Mutating a minibinder against thioredoxin

The starting design was a 93-residue minibinder modelled against a thioredoxin from Actinomycetota, where it sat across the active-site loop and the surface beside it.

Target sequence: MITLTTENFEEQVLKSDQPVLVDFWAEWCGPCRMVAPVLEQIEAERGLTIGKLNTDENPEIMAKYGVMGIPTLILFENGEPVKRVVGAKPKRLLESDLGLV

Starting design: DRNLKVDEDRIREILEKILGKKVEELETFPSKKGNFVVVRVVTSDGKEYMAKFFYLEDLEKFSEIRKEFIKKFGIFAIDDFAVYLFPGEILPQ

The predicted pose of the binder on its target:
Amino acid sequence: MITLTTENFEEQVLKSDQPVLVDFWAEWCGPCRMVAPVLEQIEAERGLTIGKLNTDENPEIMAKYGVMGIPTLILFENGEPVKRVVGAKPKRLLESDLGLV
Amino acid sequence: DRNLKVDEDRIREILEKILGKKVEELETFPSKKGNFVVVRVVTSDGKEYMAKFFYLEDLEKFSEIRKEFIKKFGIFAIDDFAVYLFPGEILPQ
Repeated sequence: MITLTTENFEEQVLKSDQPVLVDFWAEWCGPCRMVAPVLEQIEAERGLTIGKLNTDENPEIMAKYGVMGIPTLILFENGEPVKRVVGAKPKRLLESDLGLV
Repeated sequence: DRNLKVDEDRIREILEKILGKKVEELETFPSKKGNFVVVRVVTSDGKEYMAKFFYLEDLEKFSEIRKEFIKKFGIFAIDDFAVYLFPGEILPQ
């Protein structure tokens, strides 16, 4: 998974020719750690580009996309958010909510 | 940019005033740059709250998007600090 920051977000997410799933997280967020292995499975199985953005270190991106609580997953396509999932969920529900199935 | 200096006793006092409830548990998570601290508290009624503390003077240095985002939570100005409550982590269902 890609480590996303305020400095690389435009190049890695907004200018990407491929869909990019962004995982908004922070160190104090227990459920965020439960989501990480699920995202690694999705990346391996589907070849989906996935990045992680630490909200404590990148508050401007958190604010720009209105991320109120974490974990939050936002699927970007052609530089636009097209799907949003709030909270940790089992892999199959996550994939369904993101339109991957 | 500058390190936030506030101790746990002061954090507790401020949050008890904001929440109108006694704080039973308190845990702090300082940012890596040290310019804010995230605080988790459990009040006497068993409810959990998340708060963010930073220097009030730093608020005007934020981008307009970030200021508008924070305003949605409501900002408390107490001493040199700005404080707001936020949802924090979303528990699994």

The binder's sheet cradled target Trp28 with Phe29, Val38, Met50 and Phe86, while Arg40 hydrogen-bonded to that tryptophan's backbone. The binder's third helix lay along the target from Pro59 to Met68. A binder loop running from Gly88 to Pro92 passed target Cys29 and Pro31 and paired, backbone to backbone, with target Ile70.

All structures and outcomes here were computed, and none was checked by experiment. A script chose the mutations, always in the binder, and each candidate was made from the running best and compared with it.

1. Phe29Met put a flexible side chain in place of a first-strand ring that rested against target Trp28. The candidate came out behind in the prediction. Methionine still reached Trp28, and binder Lys33 and Phe69 gained contacts with target Glu57 and Met62, respectively. A flat, rigid ring probably matched the indole better.

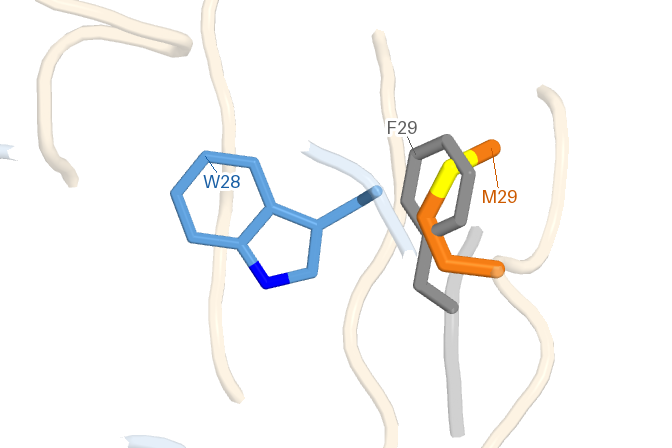
Phe29Met beside target Trp28, with the old side chain gray, the new one orange and the target blue. The close-ups each come from a single predicted structure, whose polar contacts are dashed; some don't hold up in repeat predictions, and the text doesn't count them.

2. Ile90Val shortened a loop residue that lay against target Gly69, Ile70, Val86 and Gly87. The prediction was about level, and Ile90 stayed. Valine kept the same neighbors and the backbone hydrogen bond to Ile70, suggesting that either beta-branched side chain could do the job.

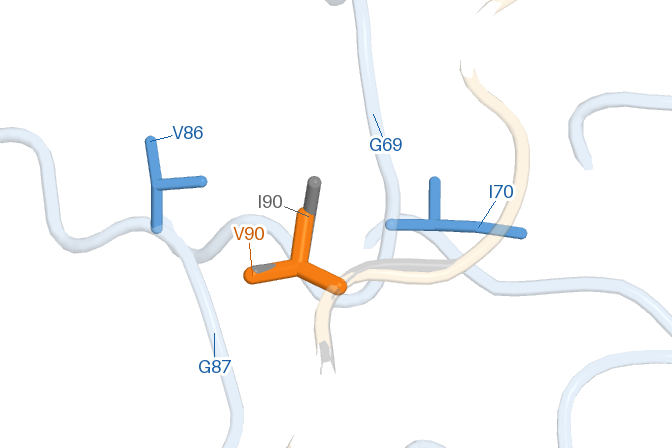
Ile90Val among target Gly69, Ile70, Val86 and Gly87.

3. Ile65Val, Arg66Trp and Phe73Leu altered the third helix, where Ile65 had touched target Ala63, Arg66 had covered Pro59, Glu60 and Ala63, and Phe73 had met Met68. Together they came out far behind. Val65 added target Lys64 and Trp66 added Met62, but Leu73 only grazed Met68, and binder Phe69 lost target Gly66. Poorer cover of Met68 or the loss of positive charge near Glu60 could have been responsible.

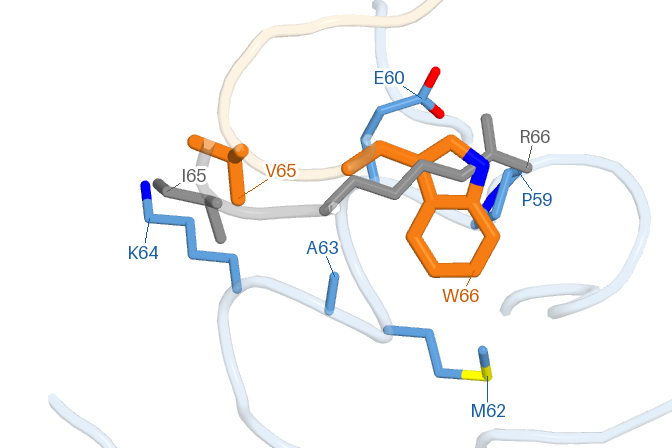
Arg66Trp and Ile65Val with target Pro59, Glu60, Met62, Ala63 and Lys64.

4. Glu89Val replaced a loop glutamate that touched target Cys29 and Pro31 and hydrogen-bonded to the Gly30 backbone. This candidate finished roughly even with the running best and was not kept. Valine gave up the hydrogen bond but added target Trp28, while binder Pro92 slipped off Pro31. The nonpolar gain may have balanced the losses.

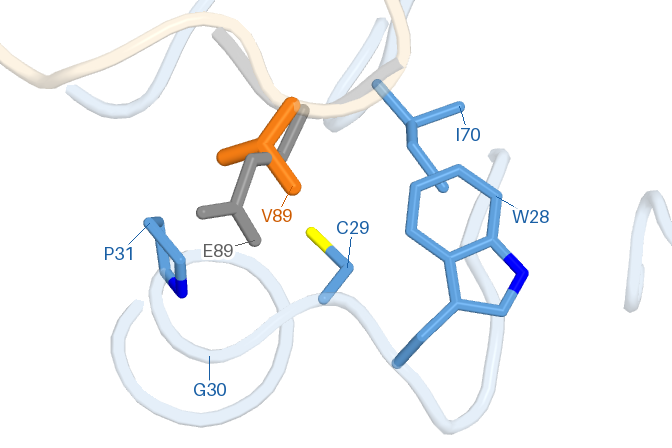
Glu89Val with target Trp28, Cys29, Gly30 and Pro31.

5. Phe29Tyr and Phe86His changed rings that bordered target Trp28, and Pro87Ala changed a loop residue at the fringe of target Met68. The prediction put the combination behind. Tyr29 stayed on Trp28, but His86 and Ala87 made only glancing contact with the target. A looser, more polar wall around the indole may have outweighed a new salt bridge from binder Lys52 to target Asp56.

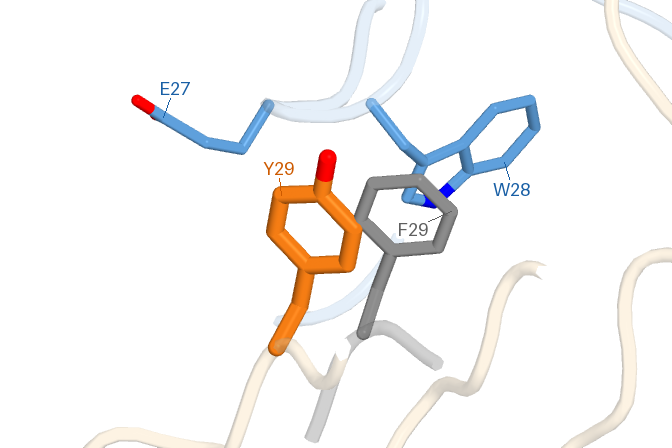
Phe29Tyr beside target Glu27 and Trp28.

6. Phe36Leu exchanged a loop aromatic lying against target Asp56 for a smaller aliphatic residue. It came out ahead in the prediction and became the running best. Leucine kept the Asp56 contact, and binder Ser63 gained a backbone hydrogen bond to target Glu60. A carboxylate offers a large ring little nonpolar surface, so trimming the side chain perhaps let the binder settle better at little cost.

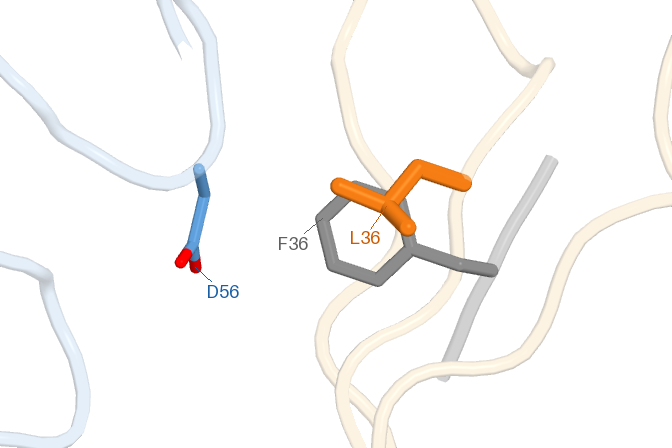
Phe36Leu next to target Asp56.

7. Glu89Trp placed a large ring where glutamate now touched target Trp28, Cys29 and Pro31 and bonded to the Gly30 backbone. The candidate fell behind the running best. Tryptophan kept the packing contacts, but the Gly30 bond disappeared, as did the bond from binder Arg40 to the Trp28 backbone. Its bulk may have displaced the arginine.

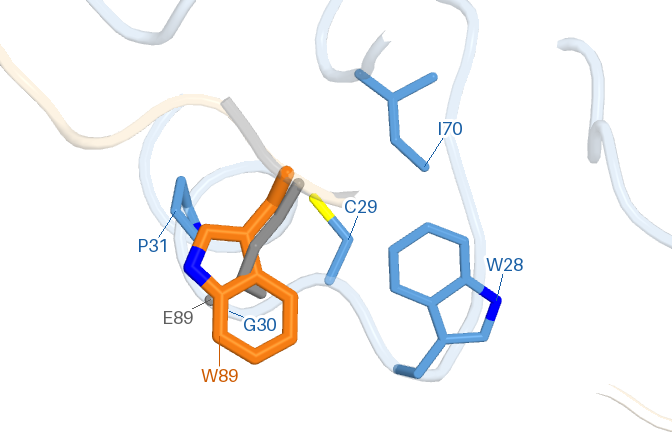
Glu89Trp with target Trp28, Cys29, Gly30 and Pro31.

8. Ser63Tyr, Phe73Tyr and Pro87Phe enlarged a serine hydrogen-bonded to target Glu60, a ring resting on target Met68, and a proline just brushing that methionine. In the prediction they landed far behind. The binder could not be placed reliably, so there were no new contacts to interpret. Crowding or loss of the serine's bonds was plausible, but no single mutation could be blamed.

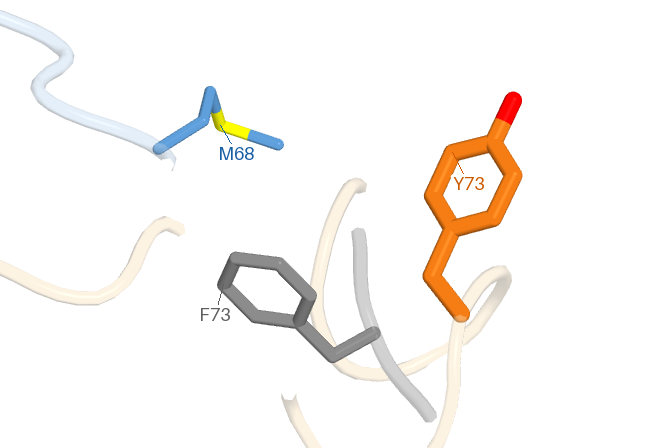
Phe73Tyr near target Met68, with the variant laid onto the earlier design's pose.

9. Ser31Glu, Lys32Ile and Ile90Tyr came together. Ser31 had skirted target Asp56 and Glu57, Lys32 had lain against Glu57 with a backbone hydrogen bond, and Ile90 had sat among target Gly69, Ile70, Val86 and Gly87. This set came out far behind. Glu31 and Ile32 found no lasting partner, and Tyr90 kept only Gly69 and Val86, losing the backbone bond to Ile70. Although binder Phe69 gained target Met62, Leu36 left Asp56, and target Glu60 lost its backbone bond with Ser63 and a salt bridge with Arg66. Repulsion from the acidic patch and an oversized ring in the loop may both have contributed.

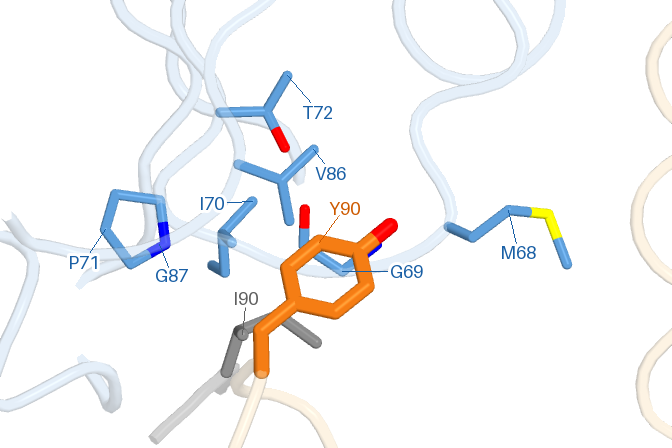
Ile90Tyr among target residues including Gly69, Ile70, Val86 and Gly87.

10. Ile65Glu, Arg66Glu and Pro92Ser added acids to the third helix and a hydroxyl near the C-terminus. Arg66 had spanned target Pro59, Glu60 and Ala63 and formed the Glu60 salt bridge; Ile65 had only skimmed target Ala63 and Lys64, and Pro92 target Ala88. The prediction left the candidate far behind, with no trustworthy docking. Charge reversal opposite Glu60 was a likely cause, though it was not tested alone.

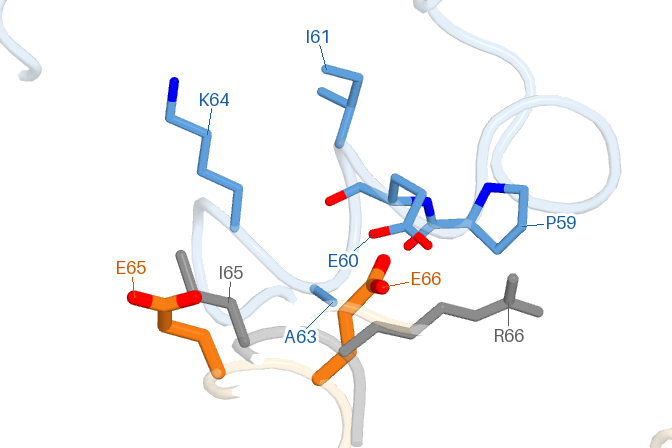
Arg66Glu and Ile65Glu laid onto the earlier pose, with target Pro59, Glu60, Ala63 and Lys64.

11. Arg40Asp, Phe86Lys and Gly88Val replaced the arginine bonded to the backbone of target Trp28, a ring against that tryptophan, and the glycine paired with target Ile70. They came out far behind, and the binder's position was uncertain. Charges beside the indole could have been costly to bury, and a branched side chain could have hindered the backbone pairing.

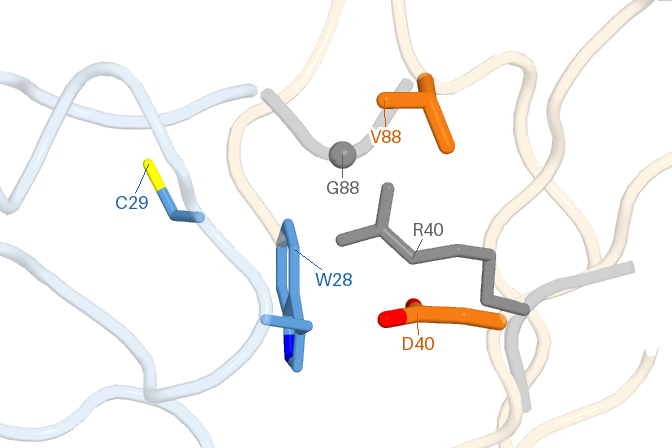
Gly88Val and Arg40Asp laid onto the earlier pose, with target Trp28 and Cys29.

12. Glu89Arg reversed the charge of the residue lying across target Trp28, Cys29 and Pro31 and bonded to Gly30. It trailed far behind in the prediction. Arginine retained Trp28 and Cys29 but lost Pro31 and Gly30, and binder Arg40 again let go of the Trp28 backbone. The arginines may have repelled each other over this largely nonpolar patch.

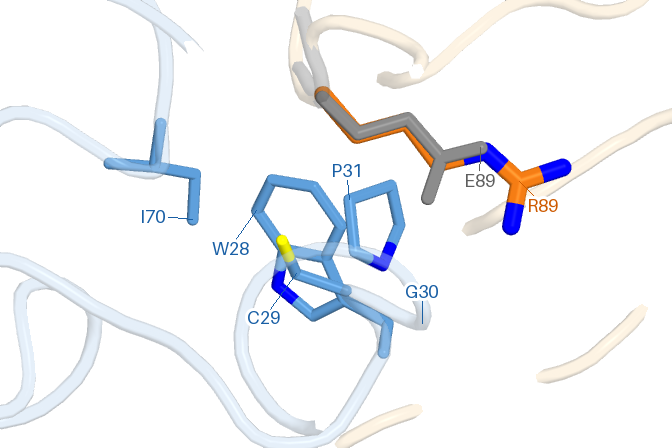
Glu89Arg with target Trp28, Cys29, Gly30 and Pro31.

13. Arg40Val, Met50Phe and Glu89Val all changed neighbors of target Trp28. Arg40 had bonded to its backbone, Met50 had leaned on it, and Glu89 had contacted the stretch from Trp28 to Pro31. The candidate came out ahead, and all three mutations joined Leu36 in the running best. Val40, Phe50 and Val89 each lay against Trp28, with Val89 also covering Cys29 and Pro31. The hydrogen bonds to Trp28 and Gly30 were gone, as was the contact of binder Leu36 with target Asp56. A more continuous hydrophobic pocket probably made up for them. Glu89Val alone had been neutral in the starting design, which suggested that the gain involved its companions or the combination.

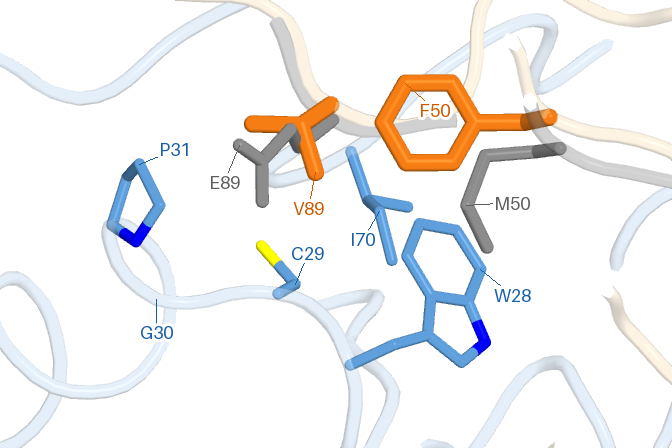
Glu89Val and Met50Phe with target Trp28, Cys29, Gly30, Pro31 and Ile70.

14. Ile65Phe put a ring at a third-helix position that now touched target Lys64. The prediction placed it far behind the running best. No dependable complex emerged to explain why, though the ring may have been too large for the space between the binder's helix and the target.

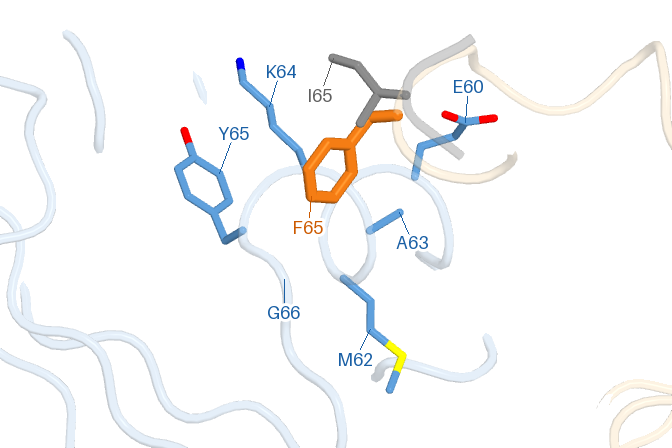
Ile65Phe laid onto the earlier pose, near target Ala63, Lys64 and Tyr65.

15. Phe50Leu swapped the third-strand ring against target Trp28 for a smaller hydrophobic side chain. It came out far behind. Leucine still touched Trp28, but contacts shifted elsewhere: binder Lys52 formed a salt bridge with target Asp56 and Phe86 reached Met62 and Met68, while binder Ser63 lost its backbone bond to Glu60 and Pro87 left Met68. The ring probably filled the pocket in a way that also helped seat the rest of the interface.

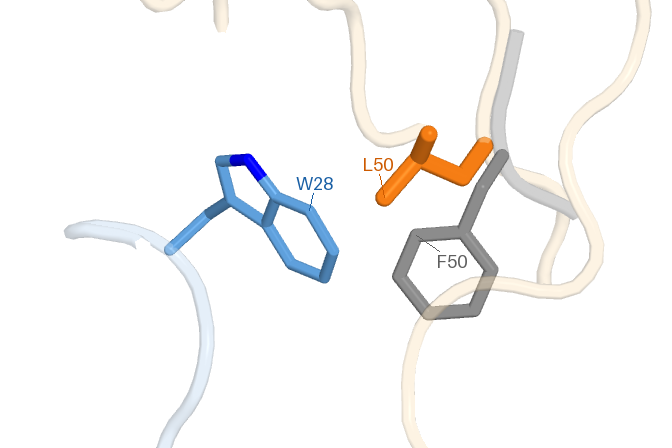
Phe50Leu beside target Trp28.

16. Val89Asp introduced a short acid where valine covered target Trp28, Cys29 and Pro31. This candidate ended far behind in the prediction, without a well-defined binding mode. Glutamate had been tolerated here, but it has a longer nonpolar stem and had Arg40 nearby. Aspartate presumably brought an uncompensated charge into a now hydrophobic site.

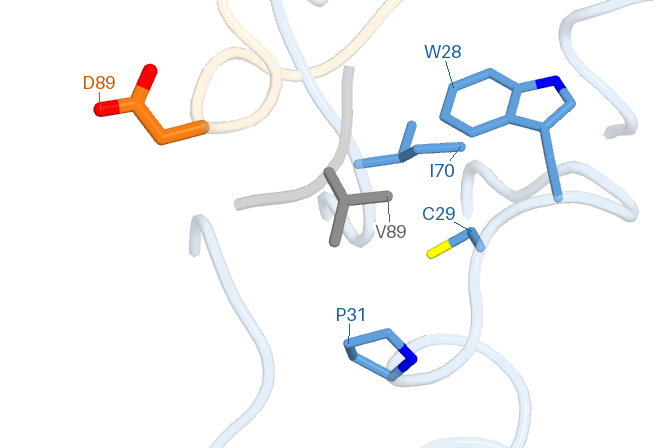
Val89Asp laid onto the earlier pose, with target Trp28, Cys29, Pro31 and Ile70.

17. Val89Gly removed the side chain that faced target Trp28, Cys29 and Pro31. The result was far behind the running best, and the arrangement of the complex was unresolved. Glycine probably left that patch uncovered and may have loosened the loop that paired with target Ile70.

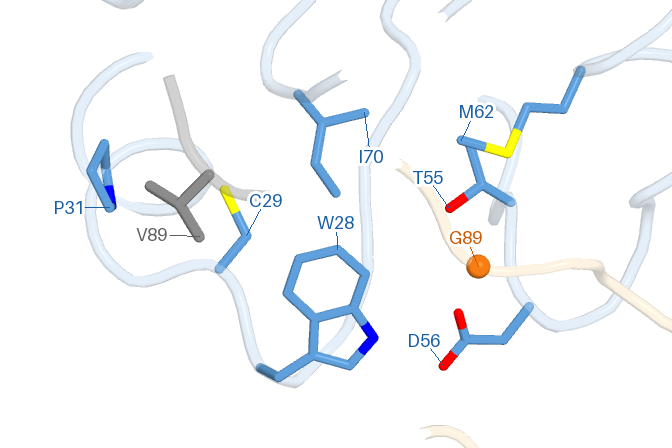
Val89Gly laid onto the earlier pose, with target residues including Trp28, Cys29 and Pro31.

18. Lys52Gln neutralized a third-strand residue in only marginal contact with target Met62. It came out far behind in the prediction, and the binder had no reliable placement. So slight a contact did not explain the outcome. The lysine had reached target Asp56 in other candidates, so its charge may have mattered at a distance.

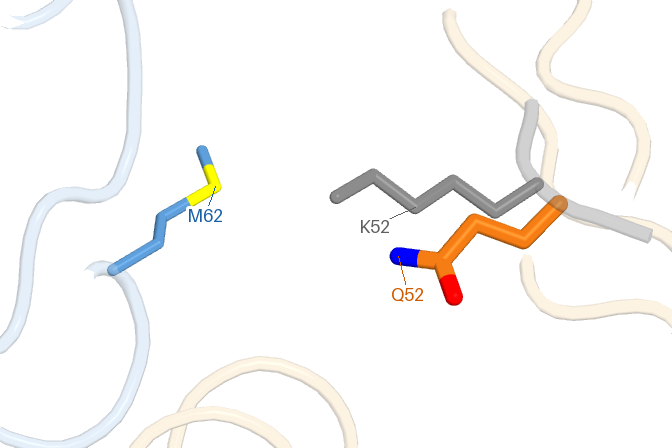
Lys52Gln laid onto the earlier pose, near target Met62.

19. Ser63Tyr, Pro87Ala and Gly88His changed loop residues that, respectively, hydrogen-bonded to target Glu60, rested on Met68 and paired with the Ile70 backbone. The prediction put them far behind and gave no credible docked structure. Each position had been changed before only in combinations that also fell behind, so the effects could not be separated. Bulk in place of the small serine or glycine may have prevented a close approach.

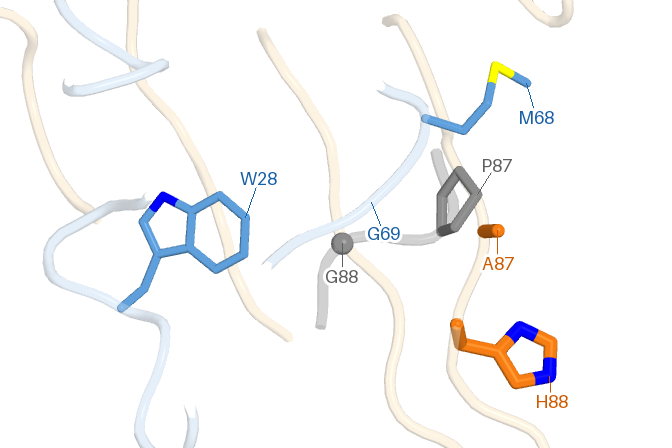
Gly88His and Pro87Ala laid onto the earlier pose, with target Trp28, Met68 and Gly69.

The best design overall was candidate 13, carrying Phe36Leu, Arg40Val, Met50Phe and Glu89Val. It came out far ahead of the starting design, and its interface was predicted with confidence.

Final design: DRNLKVDEDRIREILEKILGKKVEELETFPSKKGNLVVVVVVTSDGKEYFAKFFYLEDLEKFSEIRKEFIKKFGIFAIDDFAVYLFPGVILPQ

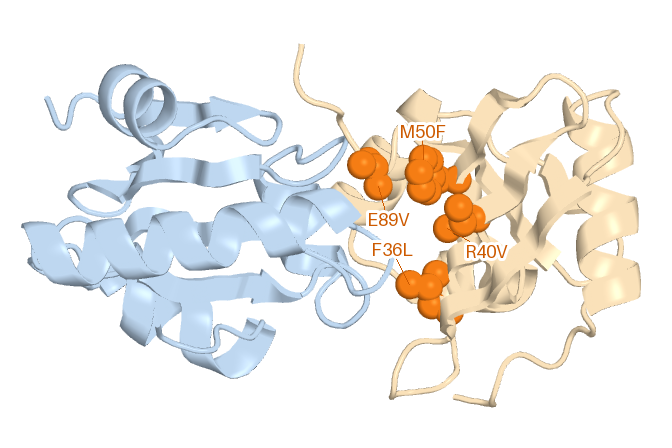
The whole final complex, with the target pale blue, the binder pale orange and the side chains that differ from the start as orange spheres.

Against this thioredoxin, the predictions favored a hydrophobic pocket around target Trp28, built from binder phenylalanines at 29, 50 and 86 and valines at 38, 40 and 89. Contact alone was not enough, since methionine at 29 and leucine at 50 both reached the tryptophan and still fell behind phenylalanine. At 89, compact valine suited the surface of target Cys29 and Pro31, and glutamate did about as well while Arg40 was present. Tryptophan, arginine, aspartate and glycine were all disfavored there.

The favored designs also paired the backbone of binder Gly88 and Ile90 with target Ile70, and valine was an acceptable substitute at 90. They covered target Met68 with binder Phe69, Phe73 and Pro87. Toward the acidic patch of target Asp56, Glu57 and Glu60, they kept a small hydrogen-bonding serine at 63 and positive charges at 32, 52 and 66, although of these only Lys52 was tested alone. Leucine at 36 and isoleucine at 65 were each preferred to phenylalanine. With the caution due to combined mutations, the predictions argued against acids facing the acidic patch, polar groups lining the tryptophan pocket, and bulky side chains where the binder's backbone approached the target.